# Binder Design Against the Aspartate Carbamoyltransferase Regulatory Chain

The target was the regulatory chain of aspartate carbamoyltransferase from Cuniculiplasma.

Target sequence: MSEEKVLKINKISDGIVIDHINPGAALEVLSVLKINGRDKLTVSVLMNVPSKKDGTKDIVKVENRKLAKKELDLISIVSPNATINVIEKFEIKEKFSVRIPREVRSIIKCSNQNCVTNSKEPVESSFKIEIEKNSEKFRCHYCERTMDIKEVRESLMK

Starting binder sequence: EIEVVVEVSNFPDEFEIHRSSNHIIIIINFPGIRIIIVAPRDASEDSLDKFLEELLKFLKRPQ

This is the structural model for those sequences.
């Protein structure tokens, strides 16, 4: 398949483009989107693309997909500099940067095995995100255990 | 609502690999999903292999 044919296949009529992903982080982005074969998707991953902002970047394009708030929160955690482009009819209809929220529910598993959110009780996880010295701290609402962003990202990949 | 766990038990027998002057293009076709990877021509073979291995693990994960 020629380069021109692949570039033609990569044109998105409708879907999302996740831009300005930290180089090497495209896989983490894909993992939090829980992509599977049911959706008849075309996914394009562009690795180590030149970027005026960051030197190089990764880009993920997913056809026929929309992102929910929960997915945007997940992306913000694994790639906080990412830009979301919503494409409709080959045009950018929305463009925005992800933001790490002040609070997240149900997306992070608490590291405390004894937390009520890790039991059979119907209690969803809840974390408050605080920024200290340019570092994110995730504090569990129920047991007050904290997790740093490295721990959270590792938990999301499991 | 029914959650379908997709196990990619049949790894594709071949990837399509295309090289141009500026890029390496890898096309992977699974039932229901097409993945196109575009990397710089000078991307290391080791980095691409690691990426592909990890990608295939994520695609084979039960939901």
């Amino acid at each position: 398949m020629s380069e021109e044919k692949v570039l033609k296949i990569n044109k998105i009529s409708d879907g999302i483009v996740i831009d300005h992903i930290n180089p090497g982080a495209a896989l983490e982005v894909l993992s939090v989107l829980k992509i599977n074969g049911r959706d008849k998707l075309t996914v394009s991953v562009l690795m180590n693309v030149p970027s005026k902002k960051d030197g190089t970047k990764d880009i993920v394009k997913v056809e026929n997909r929309k992102l929910a708030k929960k997915e945007l929160d997940l992306i913000s955690i694994v790639s906080p500099n990412a830009t979301i482009n919503v494409i409709e009819k080959f045009e950018i209809k929305e463009k925005f940067s992800v933001r790490i929220p002040r609070e997240v529910r149900s997306i992070i598993k608490c590291s405390n095995q004894n937390c009520v959110t890790n039991s059979k009780e119907p209690v969803e996880s809840s974390f408050k995100i605080e920024i200290e010295k340019n570092s994110e701290k995730f504090r569990c609402h129920y047991c007050e255990r904290t997790m740093d962003i490295k721990e959270v990202r590792e938990s999301l990949m499991k | 609502e029914i959650e379908v766990v997709v196990e990619v038990s049949n790894f594709p027998d071949e990837f399509e690999i295309h090289r141009s002057s500026n890029h390496i293009i890898i096309i992977i076709n699974f039932p229901g999903i097409r993945i196109i990877i575009v990397a710089p021509r000078d991307a290391s073979e080791d980095s691409l292999d690691k990426f592909l291995e990890e990608l295939l693990k994520f695609l084979k994960r039960p939901q």

Every structure described here, and every verdict on binding, came from computer prediction, not from experiment.

## 1. P31Q and P62N

The first mutant carried two swaps, P31Q in a loop and P62N near the end of the binder's helix. Together they made it a better predicted binder than the starting design, so it became the current lead. Pro31 had only brushed the target's Gly37, and Gln31 did the same. Pro62 had no lasting contact, while Asn62 came close to the target's Leu33 and Ile35. The whole pose also shifted: binder Phe58 gained packing against target Ile35, while binder Ile25 lost its packing against Val6. A polar Asn may suit this edge of the site better than Pro, but the two swaps were not separated.

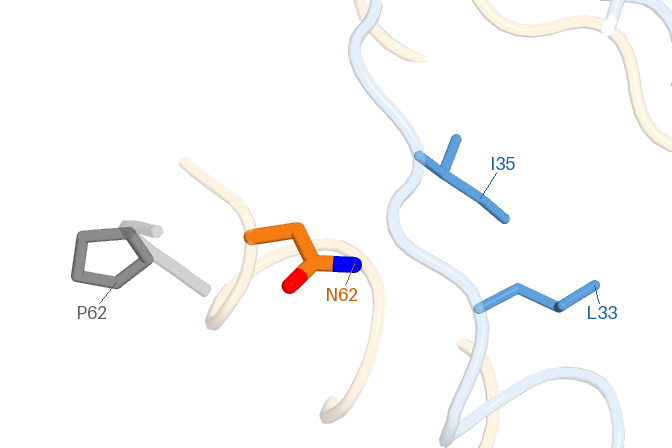
Close-up of P62N, with the old binder laid onto the new pose: the old side chain is gray, the new one orange, and the target's Leu33 and Ile35 blue. Dashes in these pictures mark polar contacts in a single prediction; some don't hold up in repeat predictions, and the text doesn't count them.

## 2. G32R, I35M and I36T

Next came G32R in the loop, with I35M and I36T on the strand that follows it. This mutant was computed to be strongly unfavorable, and the current lead stayed in place. In the lead, Gly32 paired backbone to backbone with the target's Leu41, and binder Ile35 lay lightly against Val43. Binder Ile36 packed against the target's Ile9 and shared backbone hydrogen bonds with Val43 and Val45. The mutant's predicted pose was too uncertain to show what replaced these contacts. One possible factor is that Thr36, smaller and more polar than Ile, suited greasy Ile9 less well.

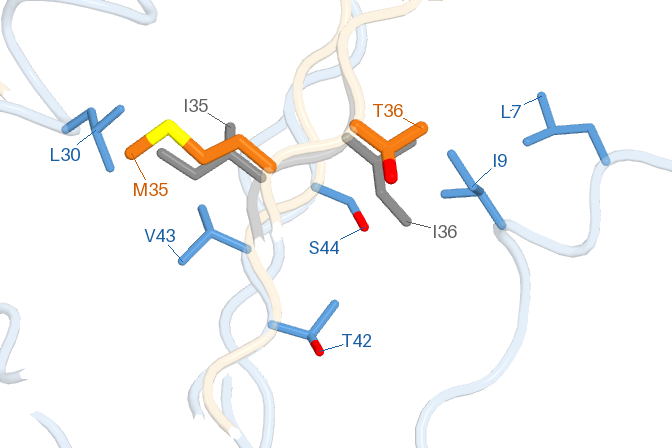
Close-up of I36T and I35M, with the mutant laid onto the earlier design's pose, beside the target's Leu7, Ile9, Leu30, Thr42, Val43 and Ser44.

## 3. I35L, V38A and F58W

Two strand swaps, I35L and V38A, were joined by F58W on the helix. The combination was expected to reduce affinity by a large margin, and it was set aside. In the current lead, Val38 packed against the target's Ile9 and Leu46 and held backbone hydrogen bonds with Val45 and Met47. Phe58 sat against Leu30, Ser31 and Ile35 of the target, while binder Ile35 touched Val43 only lightly. No reliable new pose emerged. Ala38 offers less greasy surface than Val, which may have contributed, though any of the three could have done the damage.

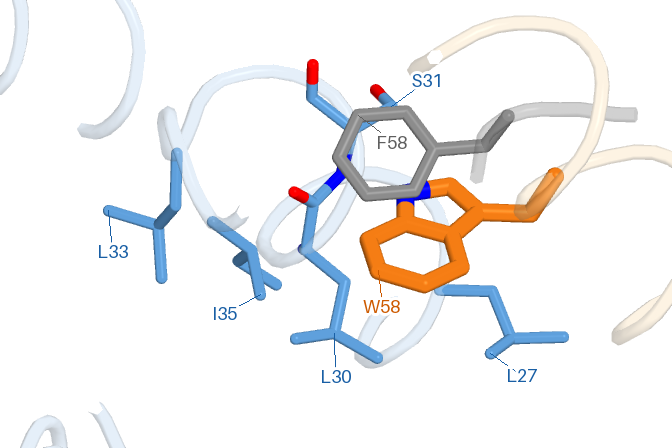
Close-up of F58W beside the target's Leu27, Leu30, Ser31, Leu33 and Ile35.

## 4. R34F, A39Y and N62W

This mutant placed three aromatic residues at once: R34F and A39Y on the strand, and N62W on the helix. It was a poorer predicted binder, and the lead did not change. Arg34 had paired through its backbone with the target's Leu41 and Val43 while packing against Thr42. Phe34 paired with Val43 and Val45 instead, in a different overall pose. Position 39 went from a light touch on Met47 to a light touch on Asn48, and Trp62 packed against Ser31. Three bulky rings may have been hard to fit without disturbing the original arrangement.

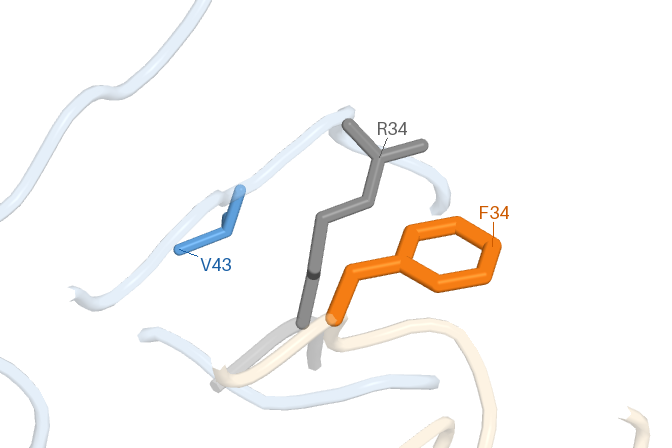
Close-up of R34F, with the old binder laid onto the new pose, beside the target's Val43.

## 5. F58G and N62D

Here both swaps fell on the helix, F58G and N62D. They were expected to hurt badly, and neither was kept. Phe58 had packed against the target's Leu30, Ser31 and Ile35, and Asn62 had lain near Leu33 and Ile35. The prediction did not settle on a pose that could be trusted, so the new contacts remain unknown. Gly has no side chain with which to replace the ring of Phe58, a likely part of the loss. The contribution of Asp62 could not be isolated.

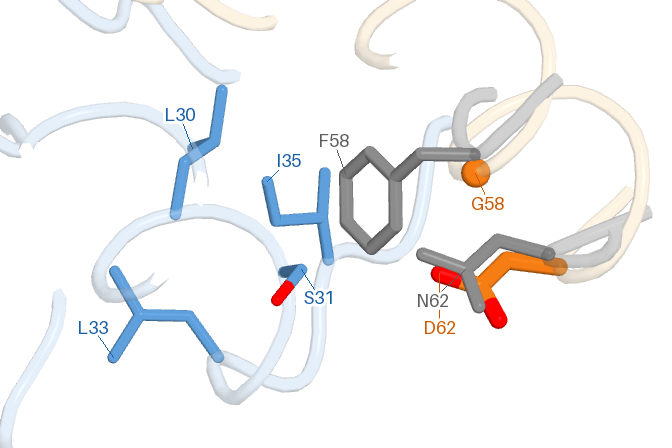
Close-up of F58G and N62D, with the mutant laid onto the earlier design's pose, beside the target's Leu30, Ser31, Leu33 and Ile35.

## 6. F51T

A single swap, F51T, changed the middle of the helix. The mutant was a far poorer predicted binder, and the current lead kept its Phe. That Phe51 had packed against the target's Leu27 and Met47, two greasy side chains. With Thr there, the model gave no dependable placement of the binder. The likely reason is that Thr is smaller and more polar, and so a weak substitute for an aromatic ring against such neighbors. Because nothing else changed, this predicted loss belongs to F51T alone.

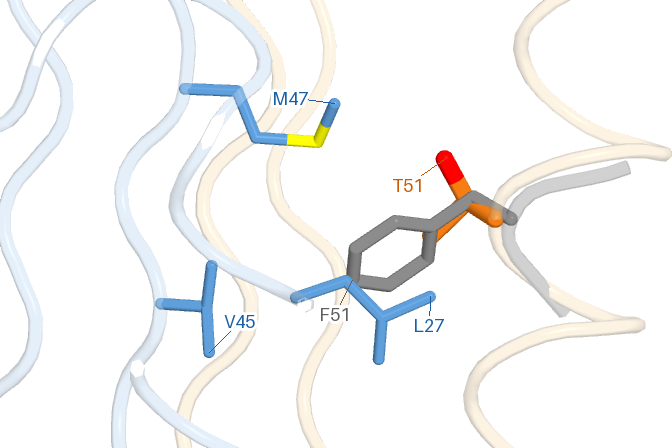
Close-up of F51T, with the mutant laid onto the earlier design's pose, beside the target's Leu27, Val45 and Met47.

## 7. I35M

Another single swap followed, I35M on the strand. It was expected to enhance affinity, and Met35 joined the current lead. Binder Ile35 had made only light contact with the target's Val43, whereas Met35 packed firmly against it. Elsewhere, Pro40 gained packing against Met47, while Leu55 lost its packing against Leu27. Met is long, flexible and greasy, which probably helped it cover Val43. This swap had also appeared in the failed trio with G32R and I36T, so its value on its own did not guarantee success in company.

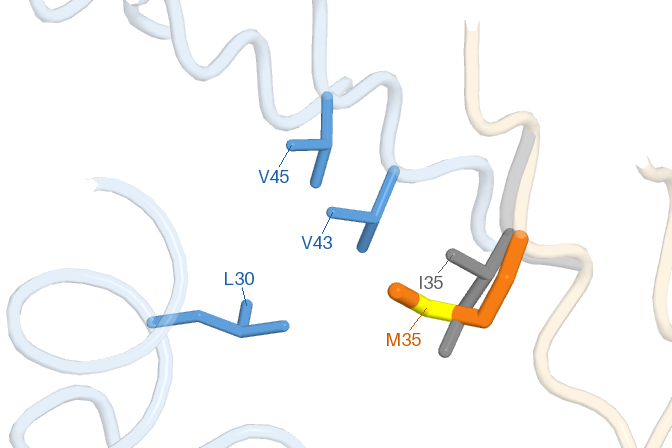
Close-up of I35M beside the target's Leu30, Val43 and Val45.

## 8. G32R and L55V

G32R returned, this time with L55V on the helix. The pair was computed to be unfavorable, and the lead kept Gly32 and Leu55. Gly32 had sat lightly beside the target's Lys40 and Leu41. Arg32 packed against Gly37 and Arg38, its side chain hydrogen-bonded to the backbone of Arg38, and its own backbone paired with Leu41. Leu55 had been close to Leu27 and Leu30, while Val55 packed against Leu27. On paper these contacts looked richer, so they do not explain the poorer prediction.

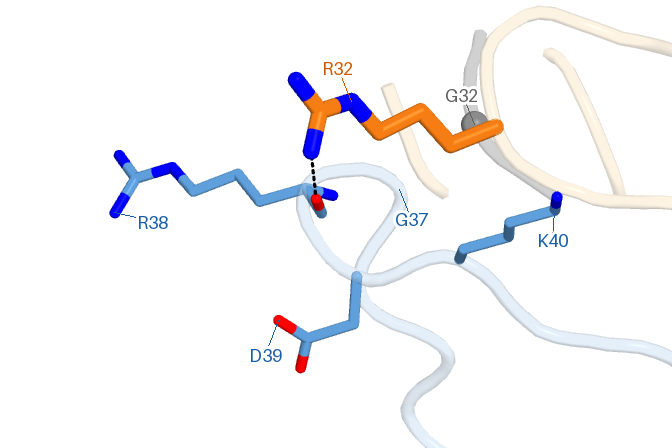
Close-up of G32R beside the target's Gly37, Arg38, Asp39 and Lys40.

## 9. G32R and F58V

The next mutant paired G32R with F58V on the helix. It was expected to bind about as well as the current lead, and was not carried forward. Arg32 again used its side chain to hydrogen-bond the backbone of the target's Arg38, and its backbone paired with Leu41. Phe58 had packed against Leu30, Ser31 and Ile35, but Val58 kept only Ser31. Meanwhile Leu55 packed against Leu27, and Asn62 packed against Lys34 and hydrogen-bonded through its side chain to the backbone of Ile35. These gains may have offset what the smaller Val gave up.

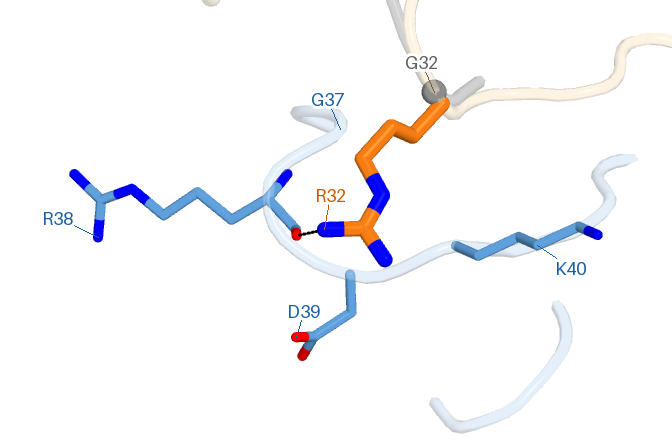
Close-up of G32R beside the target's Gly37, Arg38, Asp39 and Lys40.

## 10. E16V and N62D

E16V, on the binder's first strand, was combined with N62D on the helix. The result was expected to be a weaker binder, so both original residues stayed. Glu16 had formed a salt bridge with the target's Lys5, and Val16 found no lasting contact. Asn62 had lain near Leu33, Lys34, Ile35 and Asn36, while Asp62 approached only Ile35. There were gains, too: His18 hydrogen-bonded to the backbone of Met1, and Asn22 reached Glu3. Losing the attraction between opposite charges at Lys5 probably outweighed them, though Asp62 may share the blame.

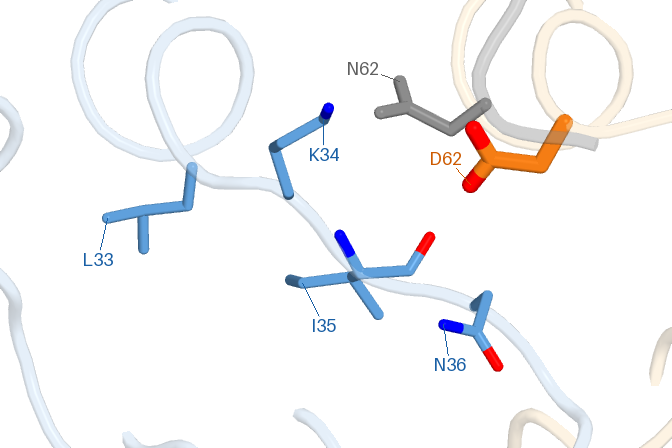
Close-up of N62D beside the target's Leu33, Lys34, Ile35 and Asn36.

## 11. I25V, I36Y and F51V

Three greasy contact positions changed together: I25V and I36Y on strands, and F51V on the helix. The mutant was computed to be highly unfavorable, leaving the lead as it was. Ile25 had packed against the target's Leu7. Ile36 had packed against Ser44 while pairing through its backbone with Val43 and Val45, and Phe51 had covered Leu27 and Met47. The new pose was too doubtful to interpret. Val51 stayed greasy but was much smaller than Phe, so lost bulk may have mattered. The other two swaps remain possible culprits.

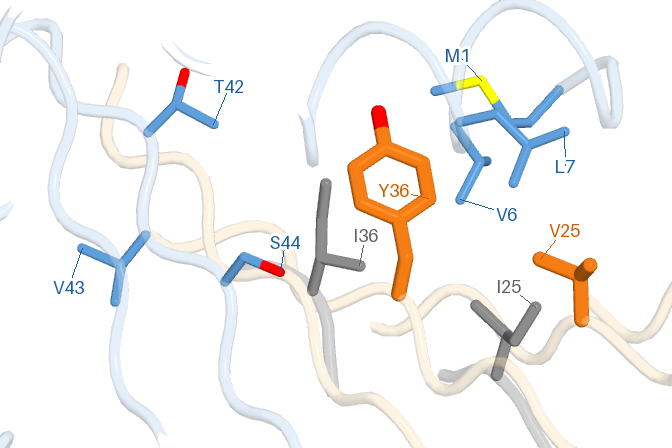
Close-up of I36Y and I25V beside the target's Met1, Val6, Leu7, Thr42, Val43 and Ser44.

## 12. I27M, L55M and F58Y

I27M on a strand was joined by L55M and F58Y on the helix. This was a poorer predicted binder, and none of the three was adopted. Position 27 had no lasting target contact before or after. Leu55 had been near the target's Leu27 and Leu30, and Met55 packed against both. Tyr58 kept the packing against Leu30 and Ser31 but lost Ile35, while its side chain hydrogen-bonded to the backbones of Leu30 and Leu33. Much of this looks like improvement, so the contacts give no clear reason for the decline.

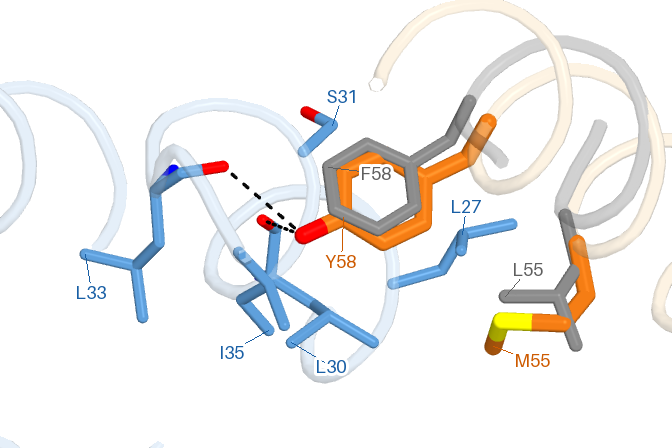
Close-up of F58Y and L55M beside the target's Leu27, Leu30, Ser31, Leu33 and Ile35.

## 13. I36L and F51T

I36L on the strand was tested with F51T on the helix. The pair was expected to reduce affinity severely, and the current lead stood. Ile36 had held backbone hydrogen bonds with the target's Val43 and Val45 and packed against Ser44, while Phe51 had covered Leu27 and Met47. The model offered no clear replacement pose. F51T had already been strongly unfavorable by itself, so the same loss of greasy bulk may be enough to explain this result. It says little about Leu36.

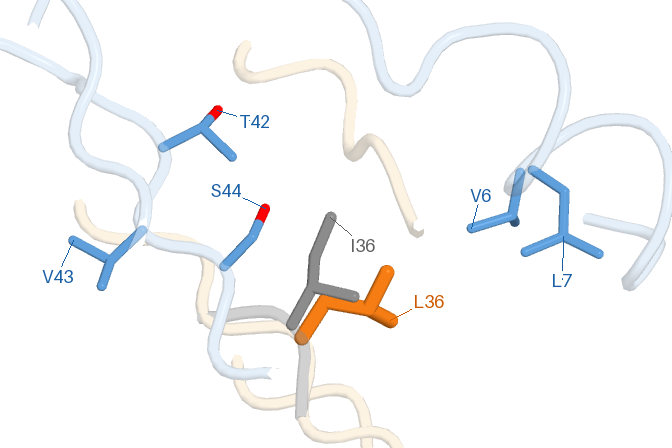
Close-up of I36L beside the target's Val6, Leu7, Thr42, Val43 and Ser44.

## 14. E16R, I25M and F51L

This mutant combined E16R and I25M on strands with F51L on the helix. It was a far poorer predicted binder, and the lead was unchanged. In that lead, Glu16 formed its salt bridge with the target's Lys5, Ile25 packed against Leu7, and Phe51 packed against Leu27 and Met47. Where the new side chains would sit could not be told with any confidence. Arg16 would bring a positive charge toward the positive Lys5, a plausible part of the problem, but the three effects were not separated.

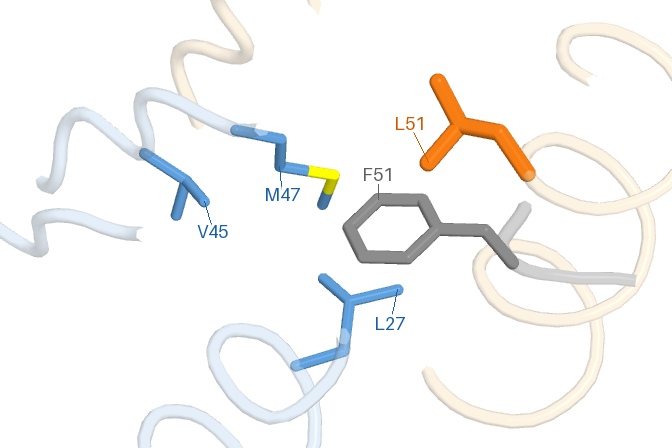
Close-up of F51L beside the target's Leu27, Val45 and Met47.

## 15. G32R and I33L

G32R appeared once more, now beside I33L at the start of the strand. Together they were expected to help, and both entered the current lead. Arg32 packed against the target's Arg38 and Lys40 and paired through its backbone with Gly37. Ile33 had packed against Ile35, Asn36 and Gly37; Leu33 kept all three, added Leu41, and gained a backbone pairing with Gly37. The pose shifted, with Phe30 and Gln31 now packing against Gly37. Arg's long side chain offered reach that Gly lacks, but its earlier, less successful pairings mean that it cannot take sole credit.

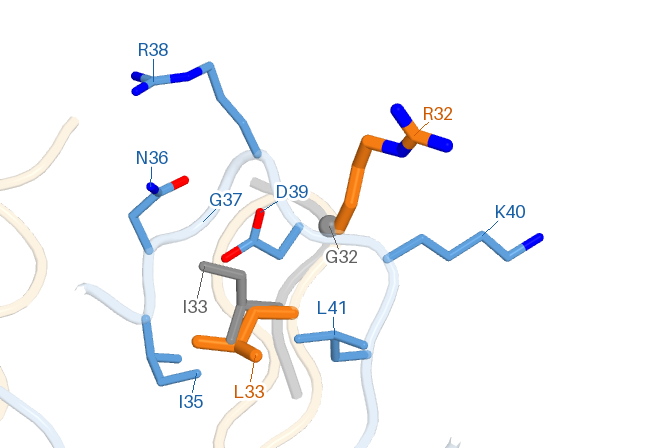
Close-up of I33L and G32R beside the target's Ile35, Asn36, Gly37, Arg38, Asp39, Lys40 and Leu41.

## 16. I36T and L59Q

I36T on the strand was combined with L59Q on the helix. The mutant was expected to be a much weaker binder, so Ile36 and Leu59 remained. Ile36 had paired through its backbone with the target's Val43 and Val45 and packed against Ser44. Leu59 had made light contact with Ile35 and Asn36. What the new residues did is unknown, because the predicted pose was unreliable. Both swaps replaced greasy side chains with more polar ones, which may have weakened the packing.

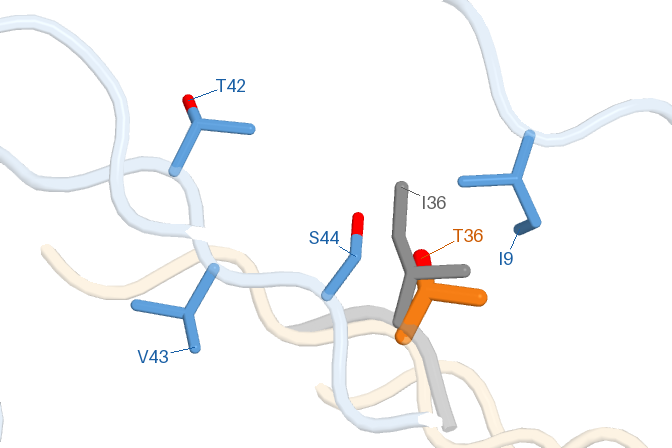
Close-up of I36T beside the target's Ile9, Thr42, Val43 and Ser44.

## 17. I24V, F30Y and I36T

I24V, F30Y and I36T changed three strand positions. The mutant was computed to be unfavorable, and the current lead was retained. Position 24 had no lasting target contact either way, and Tyr30 packed against the target's Gly37 just as Phe30 had. Thr36 kept its backbone bonds to Val43 and Val45 and packed against Ile9, but lost Ser44. Nearby, Leu33 gave up Gly37 for Val43, and Arg34 lost Thr42. Thr's polarity may again have suited the greasy Ile9 poorly, though the trio does not isolate it.

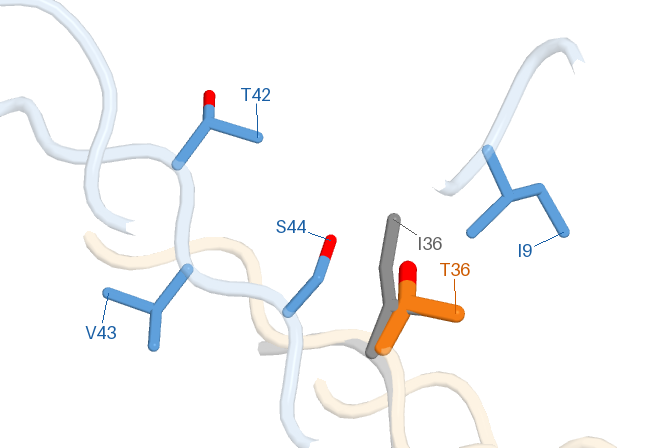
Close-up of I36T beside the target's Ile9, Thr42, Val43 and Ser44.

## 18. E1G, I26V and F58V

E1G at the start of the chain and I26V on a strand accompanied F58V on the helix. This was a better predicted binder, and all three swaps were carried into the lead. Positions 1 and 26 had no lasting target contact before or after. Val58 kept the packing against the target's Leu30 and Ser31 but not Ile35. Leu59 now packed against Ile35, Asn22 packed against Glu3, and Asn62 hydrogen-bonded through its side chain to the backbone of Leu30. The smaller Val may have left room for Leu59, but the swaps were not tested apart.

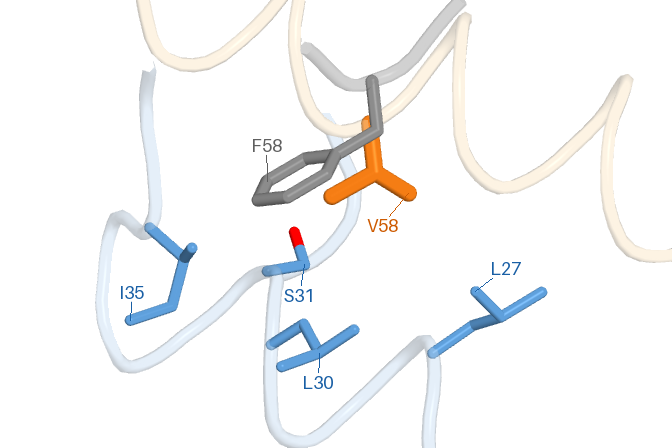
Close-up of F58V beside the target's Leu27, Leu30, Ser31 and Ile35.

## The best design

That mutant was the best of the series, and a far better predicted binder than the starting design. It combined E1G, I26V, P31Q, G32R, I33L, I35M, F58V and P62N.

Best binder sequence: GIEVVVEVSNFPDEFEIHRSSNHIIVIINFQRLRMIIVAPRDASEDSLDKFLEELLKVLKRNQ

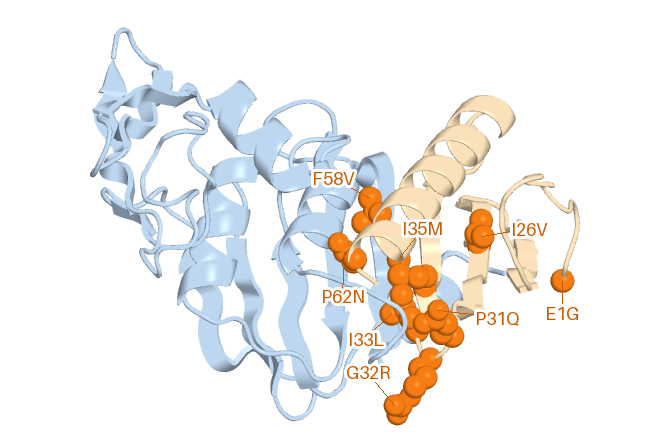
The whole final complex, with the target in pale blue, the binder in pale orange, and the side chains that differ from the start as orange spheres.

## What this target wants from a binder

The predictions favor a binder strand laid along the target's strand from Leu41 to Met47. Binder positions 34, 36 and 38 carry the backbone pairing, and Ile36 adds greasy packing against Ile9. Every mutant that changed Ile36 fared worse, whether to Thr, Tyr or Leu, though always alongside other swaps. Met35 has the cleanest support, since it helped alone by covering Val43. Arg32 with Leu33 is favored as a pair around Gly37 to Leu41, while Arg32 in other company gave mixed results.

On the helix, Phe51 stands out. Thr there was strongly unfavorable by itself, and Val and Leu appeared only in failed combinations, so a large aromatic ring against Leu27 and Met47 looks valuable. Position 58 seems to accept a modest greasy residue such as Val. Gly, Trp and Tyr all appeared there in poorer mutants, but never alone. Leu55 and Leu59 supply further greasy contact.

Around the rim, polar residues are favored. Asn62 reaches the backbone near Leu30 and Ile35, and Arg61 bonds to Ser31 and to the backbone of Met157. Glu16 is worth keeping with caution: both of its replacements fared worse in combinations, yet its salt bridge with Lys5 is not among the best design's predicted contacts.

What the predictions advise against is shrinking Phe51, putting polar residues into the greasy core, and crowding in several bulky aromatics at once.